# Fitting an antibody Fv to a YCII-related domain

The site on this YCII-related domain-containing protein from Pseudomonadota poses a mixed chemical problem. Flexible methionines and a glycine- and proline-rich loop offer nonpolar surface, while polar and charged residues lie close by. A binder has to cover the first kind without burying the second unpaired.

Target sequence: MFVVSMAMTGQMDKAKAHMAGHNAWVKQGVDDGVFVLVGNLKPGPGGCLFAVNVDREALDARIATDPFVSEGIVAVEVTETVIHTADKNLQFLEGK

Starting antibody Fv: VH: QVQLQESGPGLVKPSETLSVTCTVSGGSVTDPEYSLGWIRQPPGKGLEWIGSILYKRFTFYNPSLKSRVTISVDTSKNQFSLKLSSVTAADTAVYYCARAYTEYFLYPDPETLQQFDHWGQGTLVTVSS VL: DIQMTQSPSTLSASVGDSVTITCRASQSVSNSVAWYQQKPGKAPKLLIYKASSLQSGVPSRFSGSGSGTEFTLTISSLQPDDFATYYCQQSYLFEVTFGQGTKLEIK

Backbone model:
Amino acid sequence: MFVVSMAMTGQMDKAKAHMAGHNAWVKQGVDDGVFVLVGNLKPGPGGCLFAVNVDREALDARIATDPFVSEGIVAVEVTETVIHTADKNLQFLEGK
Amino acid sequence: QVQLQESGPGLVKPSETLSVTCTVSGGSVTDPEYSLGWIRQPPGKGLEWIGSILYKRFTFYNPSLKSRVTISVDTSKNQFSLKLSSVTAADTAVYYCARAYTEYFLYPDPETLQQFDHWGQGTLVTVSS
Amino acid sequence: DIQMTQSPSTLSASVGDSVTITCRASQSVSNSVAWYQQKPGKAPKLLIYKASSLQSGVPSRFSGSGSGTEFTLTISSLQPDDFATYYCQQSYLFEVTFGQGTKLEIK
């Protein structure tokens, strides 16, 4: 599993212009079964994505197609983890 | 309980830089859940937002003032300050500092909240020769 | 720039009346709207946030509604303390714009 942190860099005019493209990119990742959780950073502004069913190279290639990444609107940090223990309803994540 | 207090020069000459400082007590200028803002009110007129700072993240300015405004934080004094350059008589106003609980949601839909829940008492700054 | 247009500019009413103040945004601001009360010589006071949420310590006769571009502040059963100037405020994507204000006067 990869934890993808997307902290906004303060380019607000570009963020306004590319919001629809970014949201479509997130939706595609969810529909493809790659993003299993999508959340907001706290404190913000920014988002956090939990990715499975990809290797690091495939994930990096996917991230590069996000308009927020290509326009420099977010700073991306990727952390790899392996899920040891999950809640009863999330046991499908164990070992991912 | 959070309290804000403005201090400023009272009188500024045209073309000079207006400078006002806000001292925060009962809270921190570095709190990541809050933005620190400046709002002004010309005598007998409405409220105009000048700008807000989210410490160590970024600063937002009113587009009509952006070229003339700087907001800064002094963490050692628990203060934040406004500088407005090249002032004219139109910049005569009561200047308020305020603290806003600030939230940003990117998902499911983009949304920002700035709720100015604590205000200073305001300080009048007059621009006159 | 997002513009916030308040109506009316001045409103006359009596104690016990119910009044409505309207704010229109030049483009959608979702529900990122707050309402403030200001009395002469005083700083504004937050009444409503997130279009319809009542700030702690504010009487329940104040209510807000709306989303997108049309927002209302309603004050039911006006009290003497409610005669003041009211401002709406949007904060969509970190930009903040106030409406021009509505002065609520005793009739």

Numbering is sequential along each chain, and residues marked heavy or light belong to the binder. All structures and binding outcomes here are computed, not measured.

At the start, heavy CDR-H3 lies against the target's Met8, Met19, His22 and Val38, with backbone hydrogen bonds to its Asn40. Heavy Phe58 and light Phe94 cover the target's Met12 and Pro45, and light Glu95 forms a salt bridge with its Lys16. Each step is compared with the working design, the best so far.

## Heavy phenylalanine 58 to lysine, light phenylalanine 94 to tryptophan

In this variant, the predicted interaction is greatly weakened. Both phenylalanines cover target Met12 and Pro45, and after the substitutions the complex cannot be placed reliably. Charge on a nonpolar patch or the larger ring could be responsible.

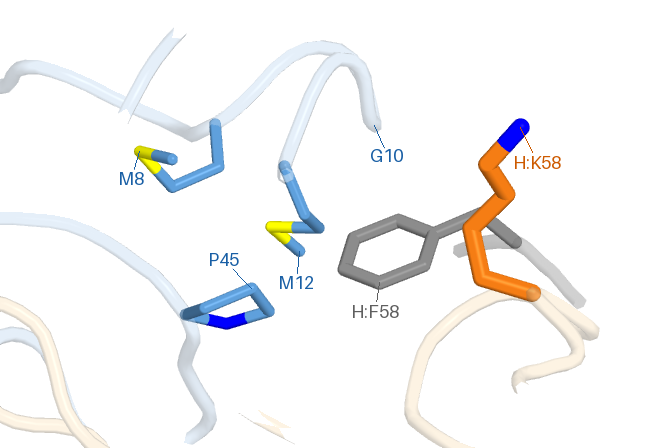
Heavy phenylalanine 58 to lysine near target Met12 and Pro45, with the old side chain gray, the new one orange and target residues blue. The close-ups each come from a single predicted structure, whose polar contacts are dashed; some don't hold up in repeat predictions, and the text doesn't count them.

## Heavy tyrosine 104 to lysine

The heavy Lys104 mutant is predicted to be strongly affinity-reducing. The tyrosine rests against target Met8 and Pro45, whereas lysine yields no dependable binding mode. A flexible, charged chain is probably a poor substitute for a ring on these nonpolar groups.

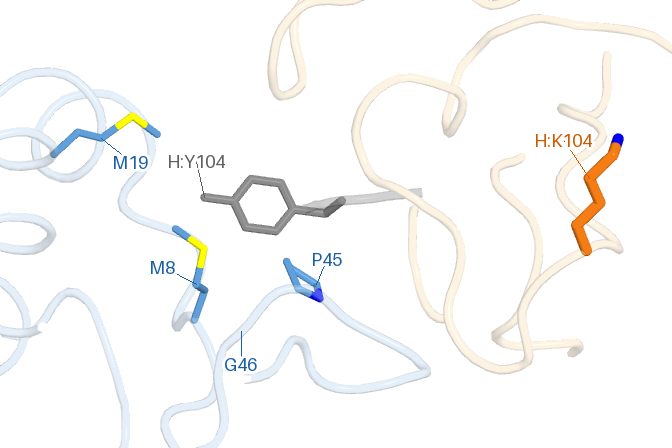
Heavy tyrosine 104 to lysine, laid onto the earlier design's pose, near target Met8 and Pro45.

## Heavy tyrosine 104 to asparagine, heavy phenylalanine 105 to tyrosine

Carrying this pair, the binder is severely impaired in predicted binding, and its placement becomes uncertain. Asparagine offers less surface to target Met8 and Pro45, while the other substitution adds a hydroxyl to the ring beside target Asn40. Their effects cannot be separated.

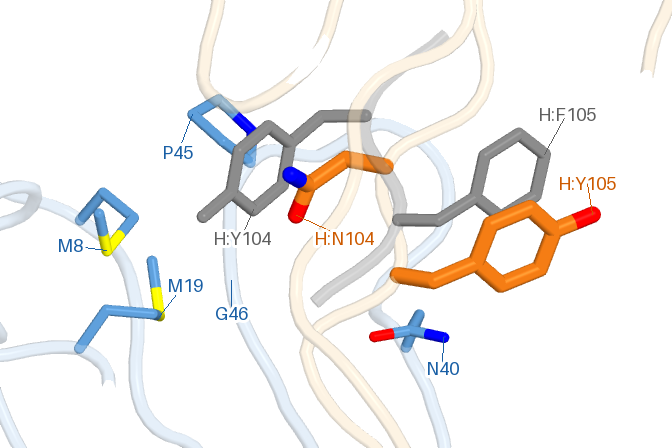
Heavy tyrosine 104 to asparagine and phenylalanine 105 to tyrosine, near target Met8, Asn40 and Pro45.

## Heavy leucine 54 to asparagine

Once heavy Asn54 is introduced, the predicted interaction is strengthened, and this becomes the working design. Both side chains only graze target Pro45, so the effect is probably indirect. Heavy Tyr55 gains target Pro43, heavy Leu106 takes over target Met8 from heavy Tyr104, and heavy Tyr107 loses its hydrogen bond to target His22.

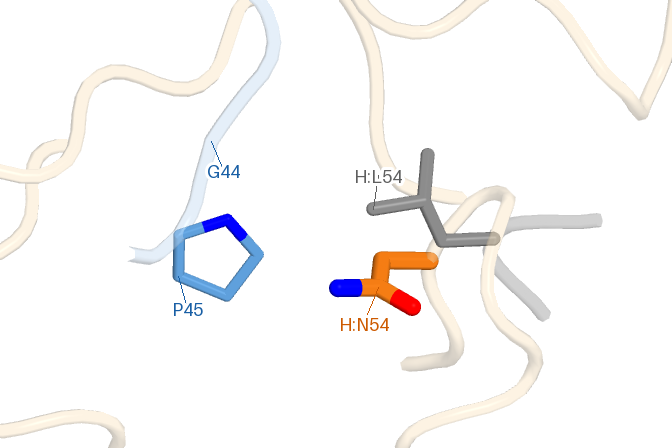
Heavy leucine 54 to asparagine, beside target Gly44 and Pro45.

## Heavy phenylalanine 60 to lysine, phenylalanine 105 to glycine and tyrosine 107 to leucine; light phenylalanine 94 to isoleucine

Predicted engagement of the target wanes sharply, leaving no trustworthy arrangement. Heavy Phe60 and light Phe94 normally cover target Met12, heavy Tyr107 meets target Val26 and Val38, and heavy Phe105 brushes target Asn40. Removing so much aromatic surface plausibly explains the loss, without implicating any one ring.

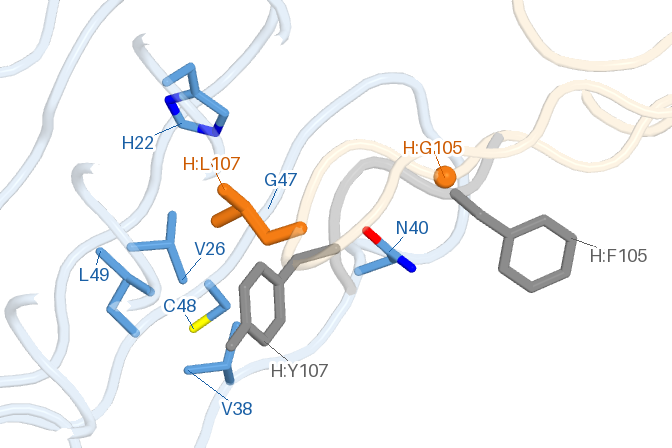
Heavy tyrosine 107 to leucine and phenylalanine 105 to glycine, near target Val26, Val38 and Asn40.

## Heavy tyrosine 104 to lysine, heavy leucine 106 to glutamine

In this variant, the modelled interaction is much weaker, with no reliable placement. Polar groups replace the ring on target Gly44 and Pro45 and the leucine between target Met8 and Met19. Heavy Lys104 is already damaging alone in the starting design, so the glutamine's share is unknown.

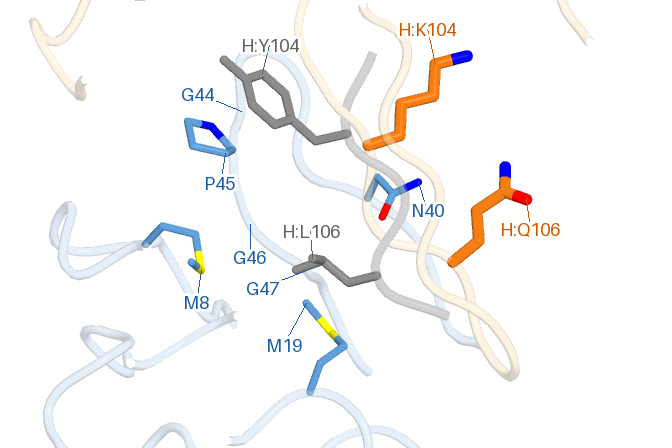
Heavy leucine 106 to glutamine and tyrosine 104 to lysine, near target Met8, Met19 and Pro45.

## Heavy asparagine 54 to serine, heavy tyrosine 104 to leucine

This mutant is classed by prediction as strongly affinity-reducing. Heavy Ser54 loses the faint contact with target Pro45, while heavy Leu104 keeps that proline and trades target Gly44 for Met8. These modest shifts do not explain so large a drop.

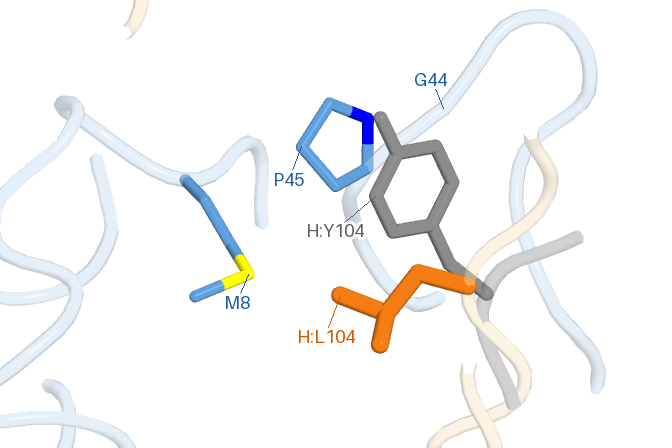
Heavy tyrosine 104 to leucine, near target Met8, Gly44 and Pro45.

## Heavy tyrosine 107 to phenylalanine

Carrying heavy Phe107, the binder is essentially unchanged in predicted binding, and the tyrosine stays. The ring keeps target Val26 and Val38, leaves Asn23, and reaches Gly39, Gly47 and Leu49. The hydroxyl appears dispensable on this largely nonpolar surface.

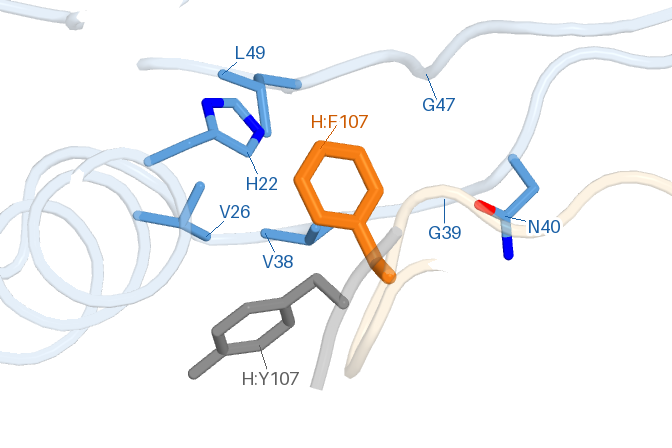
Heavy tyrosine 107 to phenylalanine, near target Val26, Val38 and Leu49.

## Heavy tyrosine 101 to leucine and leucine 106 to phenylalanine; light leucine 93 to valine and phenylalanine 94 to isoleucine

Once these substitutions are made, the predicted interaction is undermined. Heavy Phe106 keeps the leucine's contacts and adds target Pro45, but heavy Leu101 loses a faint touch on target Lys42. Light Val93 leaves target Lys16 and Met19, and light Ile94 only skims target Met12. Thinner cover of the methionines may be the cost.

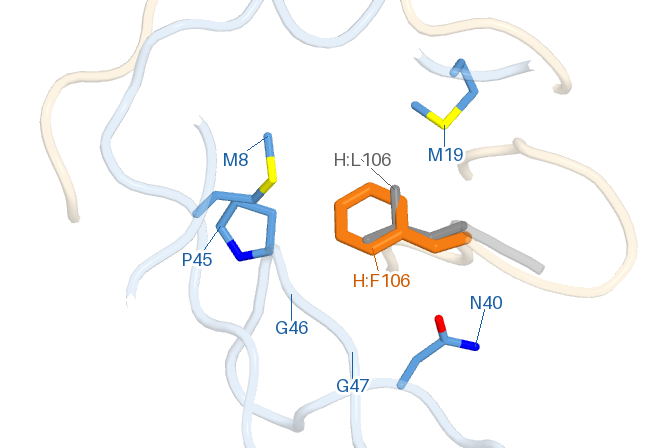
Heavy leucine 106 to phenylalanine, near target Met8, Met19 and Pro45.

## Heavy leucine 106 to tyrosine, light glutamate 95 to proline

Computed engagement falls steeply, and the binder's position is unresolved. Proline removes the salt bridge to target Lys16, along with a like-charge approach to target Asp13, and constrains the backbone. Tyrosine brings a hydroxyl to a site between target methionines. Either could be costly.

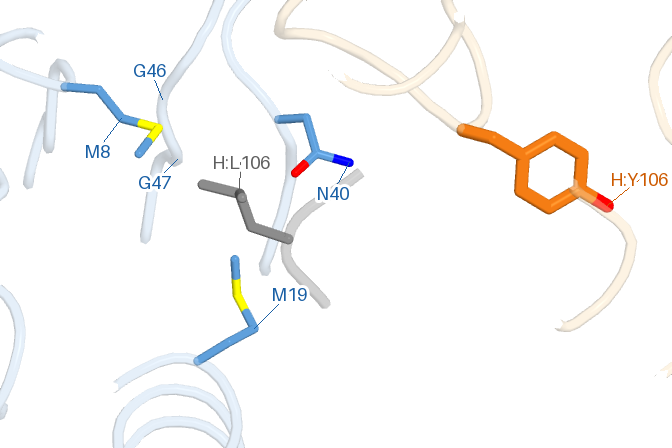
Heavy leucine 106 to tyrosine, laid onto the earlier design's pose, near target Met8, Met19 and Asn40.

## Heavy glutamate 111 to leucine, light leucine 93 to glutamate

In this variant, the predicted interaction is strengthened, and both substitutions enter the working design. Neither residue at heavy 111 holds a steady contact. Light Glu93 gives up the leucine's cover of target Lys16 and Met19, only brushing the lysine, while heavy Tyr107 regains its hydrogen bond to target His22. An acid near the lysine may help, but the contacts leave the cause unclear.

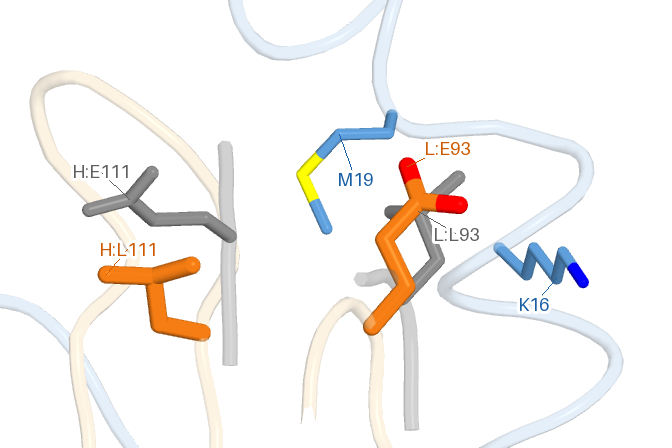
Light leucine 93 to glutamate and heavy glutamate 111 to leucine, with target Lys16 and Met19.

## Heavy asparagine 54 to phenylalanine

The heavy Phe54 mutant is predicted to be strongly affinity-reducing. Asparagine just reaches target Pro45, whereas phenylalanine leaves the complex without a credible pose. The bulky ring may disturb CDR-H2 or its neighbours.

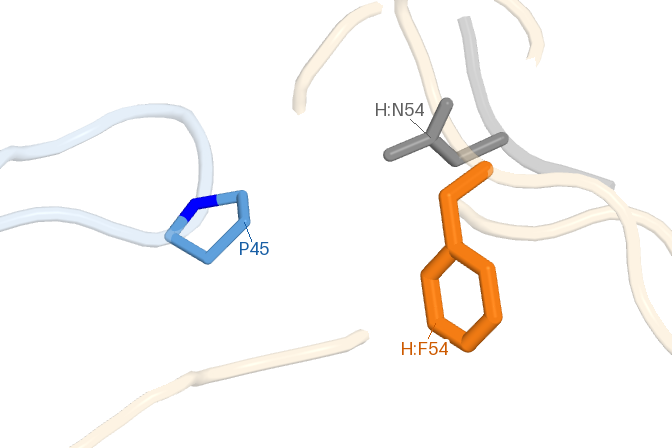
Heavy asparagine 54 to phenylalanine, beside target Pro45.

## Heavy leucine 106 to phenylalanine, heavy threonine 112 to isoleucine

Carrying this pair, the binder is about equal in predicted binding, and neither is kept. Heavy Phe106 leaves target Met19 for a pocket lined by Met6, His22, Phe68 and Val74, and heavy Ile112 gains a slight touch on target Met12. Lost contacts from heavy Phe105 to target Asn40 and heavy Tyr107 to target His22 may offset these gains.

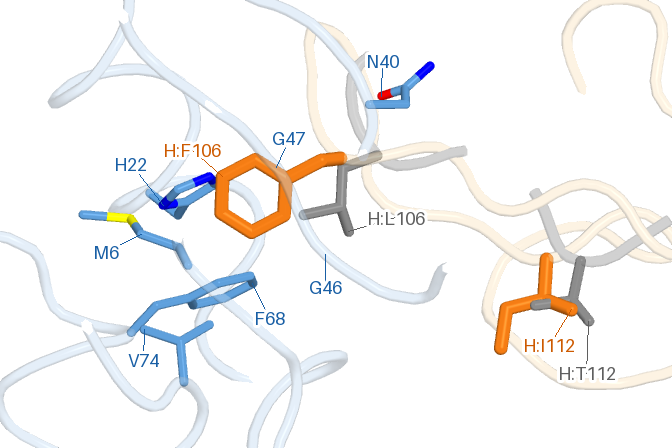
Heavy leucine 106 to phenylalanine and threonine 112 to isoleucine, with target Met6, His22, Phe68 and Val74.

## Heavy leucine 106 to phenylalanine, proline 108 to lysine, proline 110 to glycine and aspartate 117 to threonine

Once these substitutions are made, the predicted interaction is greatly strengthened, and all pass into the working design. Heavy Phe106 leaves target Met19 to sit among Met6, His22, Val38 and Leu49, keeping its backbone hydrogen bond to Asn40 and adding one to His22. The backbone of heavy Lys108 bonds to target Asn23, which the proline does not steadily contact.

Heavy Gly110 loosens its hold on target Met19, and heavy 117 stays clear of the target. Removing the prolines may let the loop seat the ring better, although no substitution is isolated.

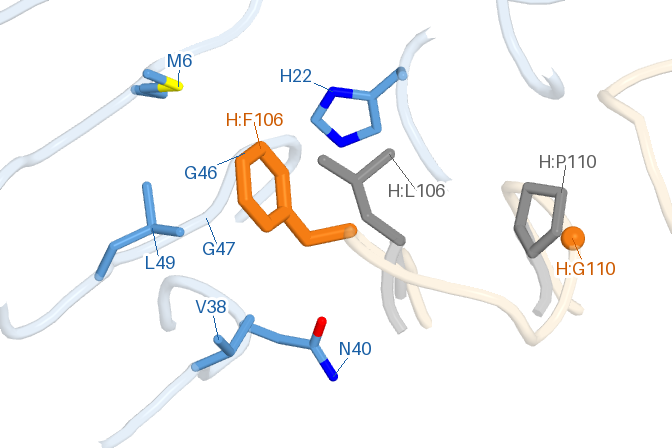
Heavy leucine 106 to phenylalanine and proline 110 to glycine, with target Met6, His22, Val38 and Leu49.

## Heavy phenylalanine 106 to leucine, heavy lysine 108 to proline

Predicted engagement by this variant wanes sharply. Heavy Leu106 loses target Met6, Val38, Leu49 and the backbone bond to His22. Heavy Pro108, lacking an amide hydrogen, only brushes target Asn23. Heavy Gly110 and Thr117 remain, so they appear insufficient to sustain the previous gain.

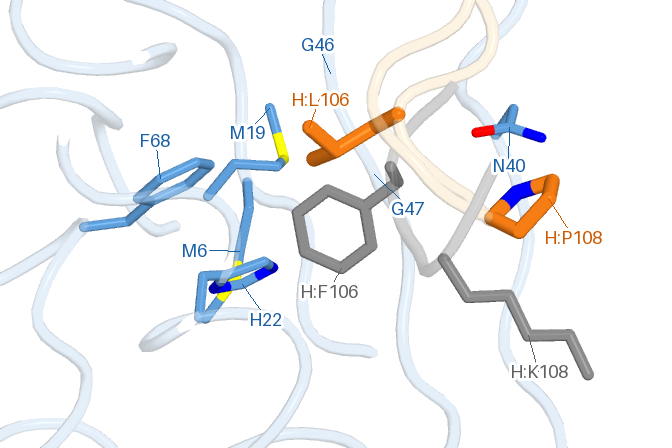
Heavy phenylalanine 106 to leucine and lysine 108 to proline, with target Met6, Met19, His22 and Asn40.

## Heavy tyrosine 55 to glutamate

In the heavy Glu55 variant, the predicted interaction is roughly preserved, and the tyrosine stays. Close contact with target Pro43 and Gly44 fades, and the hydrogen bond to the glycine's backbone disappears. Heavy Lys56 gains target Pro45, perhaps compensating.

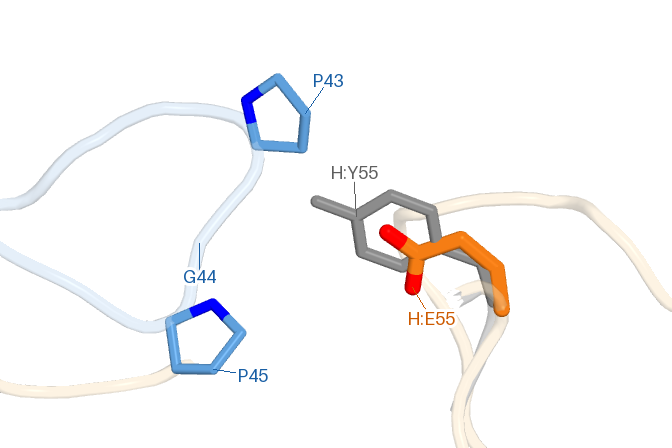
Heavy tyrosine 55 to glutamate, beside target Pro43, Gly44 and Pro45.

## Heavy tyrosine 104 to asparagine, heavy phenylalanine 106 to leucine

This mutant is predicted to be strongly affinity-reducing. Heavy Asn104 keeps target Pro45, loses Gly44 and gains a backbone bond to Asn40. Heavy Leu106 retains its backbone bonds but loses target Met6, Val38 and Leu49. Hydrogen bonds apparently cannot replace the lost aromatic surface, though the cost of each ring is unresolved.

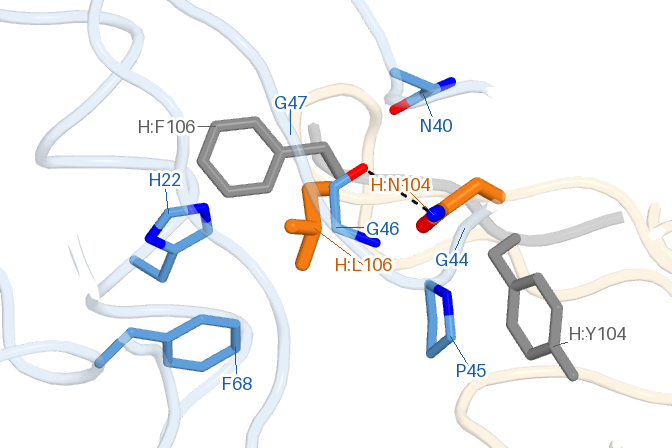
Heavy phenylalanine 106 to leucine and tyrosine 104 to asparagine, near target His22, Asn40 and Pro45.

## The resulting design

The best design carries heavy Asn54, Phe106, Lys108, Gly110, Leu111 and Thr117, plus light Glu93. Its interface is confidently modelled, and it is predicted to bind far better than the start.

Final Fv: VH: QVQLQESGPGLVKPSETLSVTCTVSGGSVTDPEYSLGWIRQPPGKGLEWIGSINYKRFTFYNPSLKSRVTISVDTSKNQFSLKLSSVTAADTAVYYCARAYTEYFFYKDGLTLQQFTHWGQGTLVTVSS VL: DIQMTQSPSTLSASVGDSVTITCRASQSVSNSVAWYQQKPGKAPKLLIYKASSLQSGVPSRFSGSGSGTEFTLTISSLQPDDFATYYCQQSYEFEVTFGQGTKLEIK

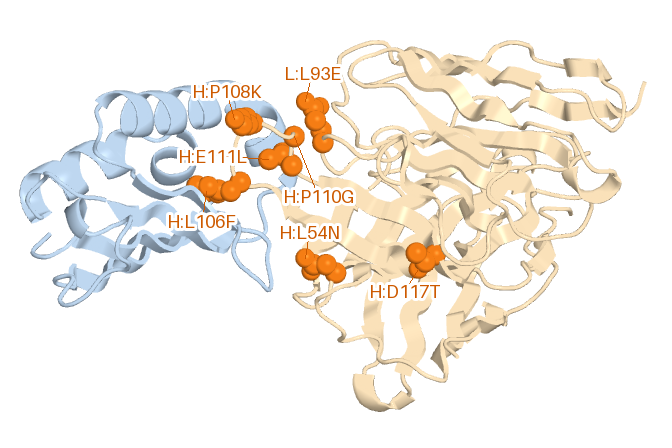
The whole final complex, with the target pale blue, the binder pale orange and side chains that differ from the start as orange spheres.

## What this target wants

The predictions favor an aromatic core in CDR-H3: tyrosine at heavy 104 against target Gly44 and Pro45, phenylalanine at heavy 106 among target Met6, Val38 and Leu49, and either ring at heavy 107 against target Val26. Heavy Phe106 pays off only in company, in a loop without prolines at 108 and 110 whose backbone bonds to target His22, Asn23 and Asn40.

Around this core, the favored design keeps phenylalanines at heavy 58, heavy 60 and light 94 over target Met12, although none is varied alone. Salt bridges join light Glu95 to target Lys16 and heavy Lys66 to target Asp13. Asparagine is preferred at heavy 54, while heavy 55 tolerates glutamate.

The predictions disfavor lysine at heavy 104, phenylalanine at heavy 54, and combinations that strip aromatic cover or put polar side chains against the target's methionines.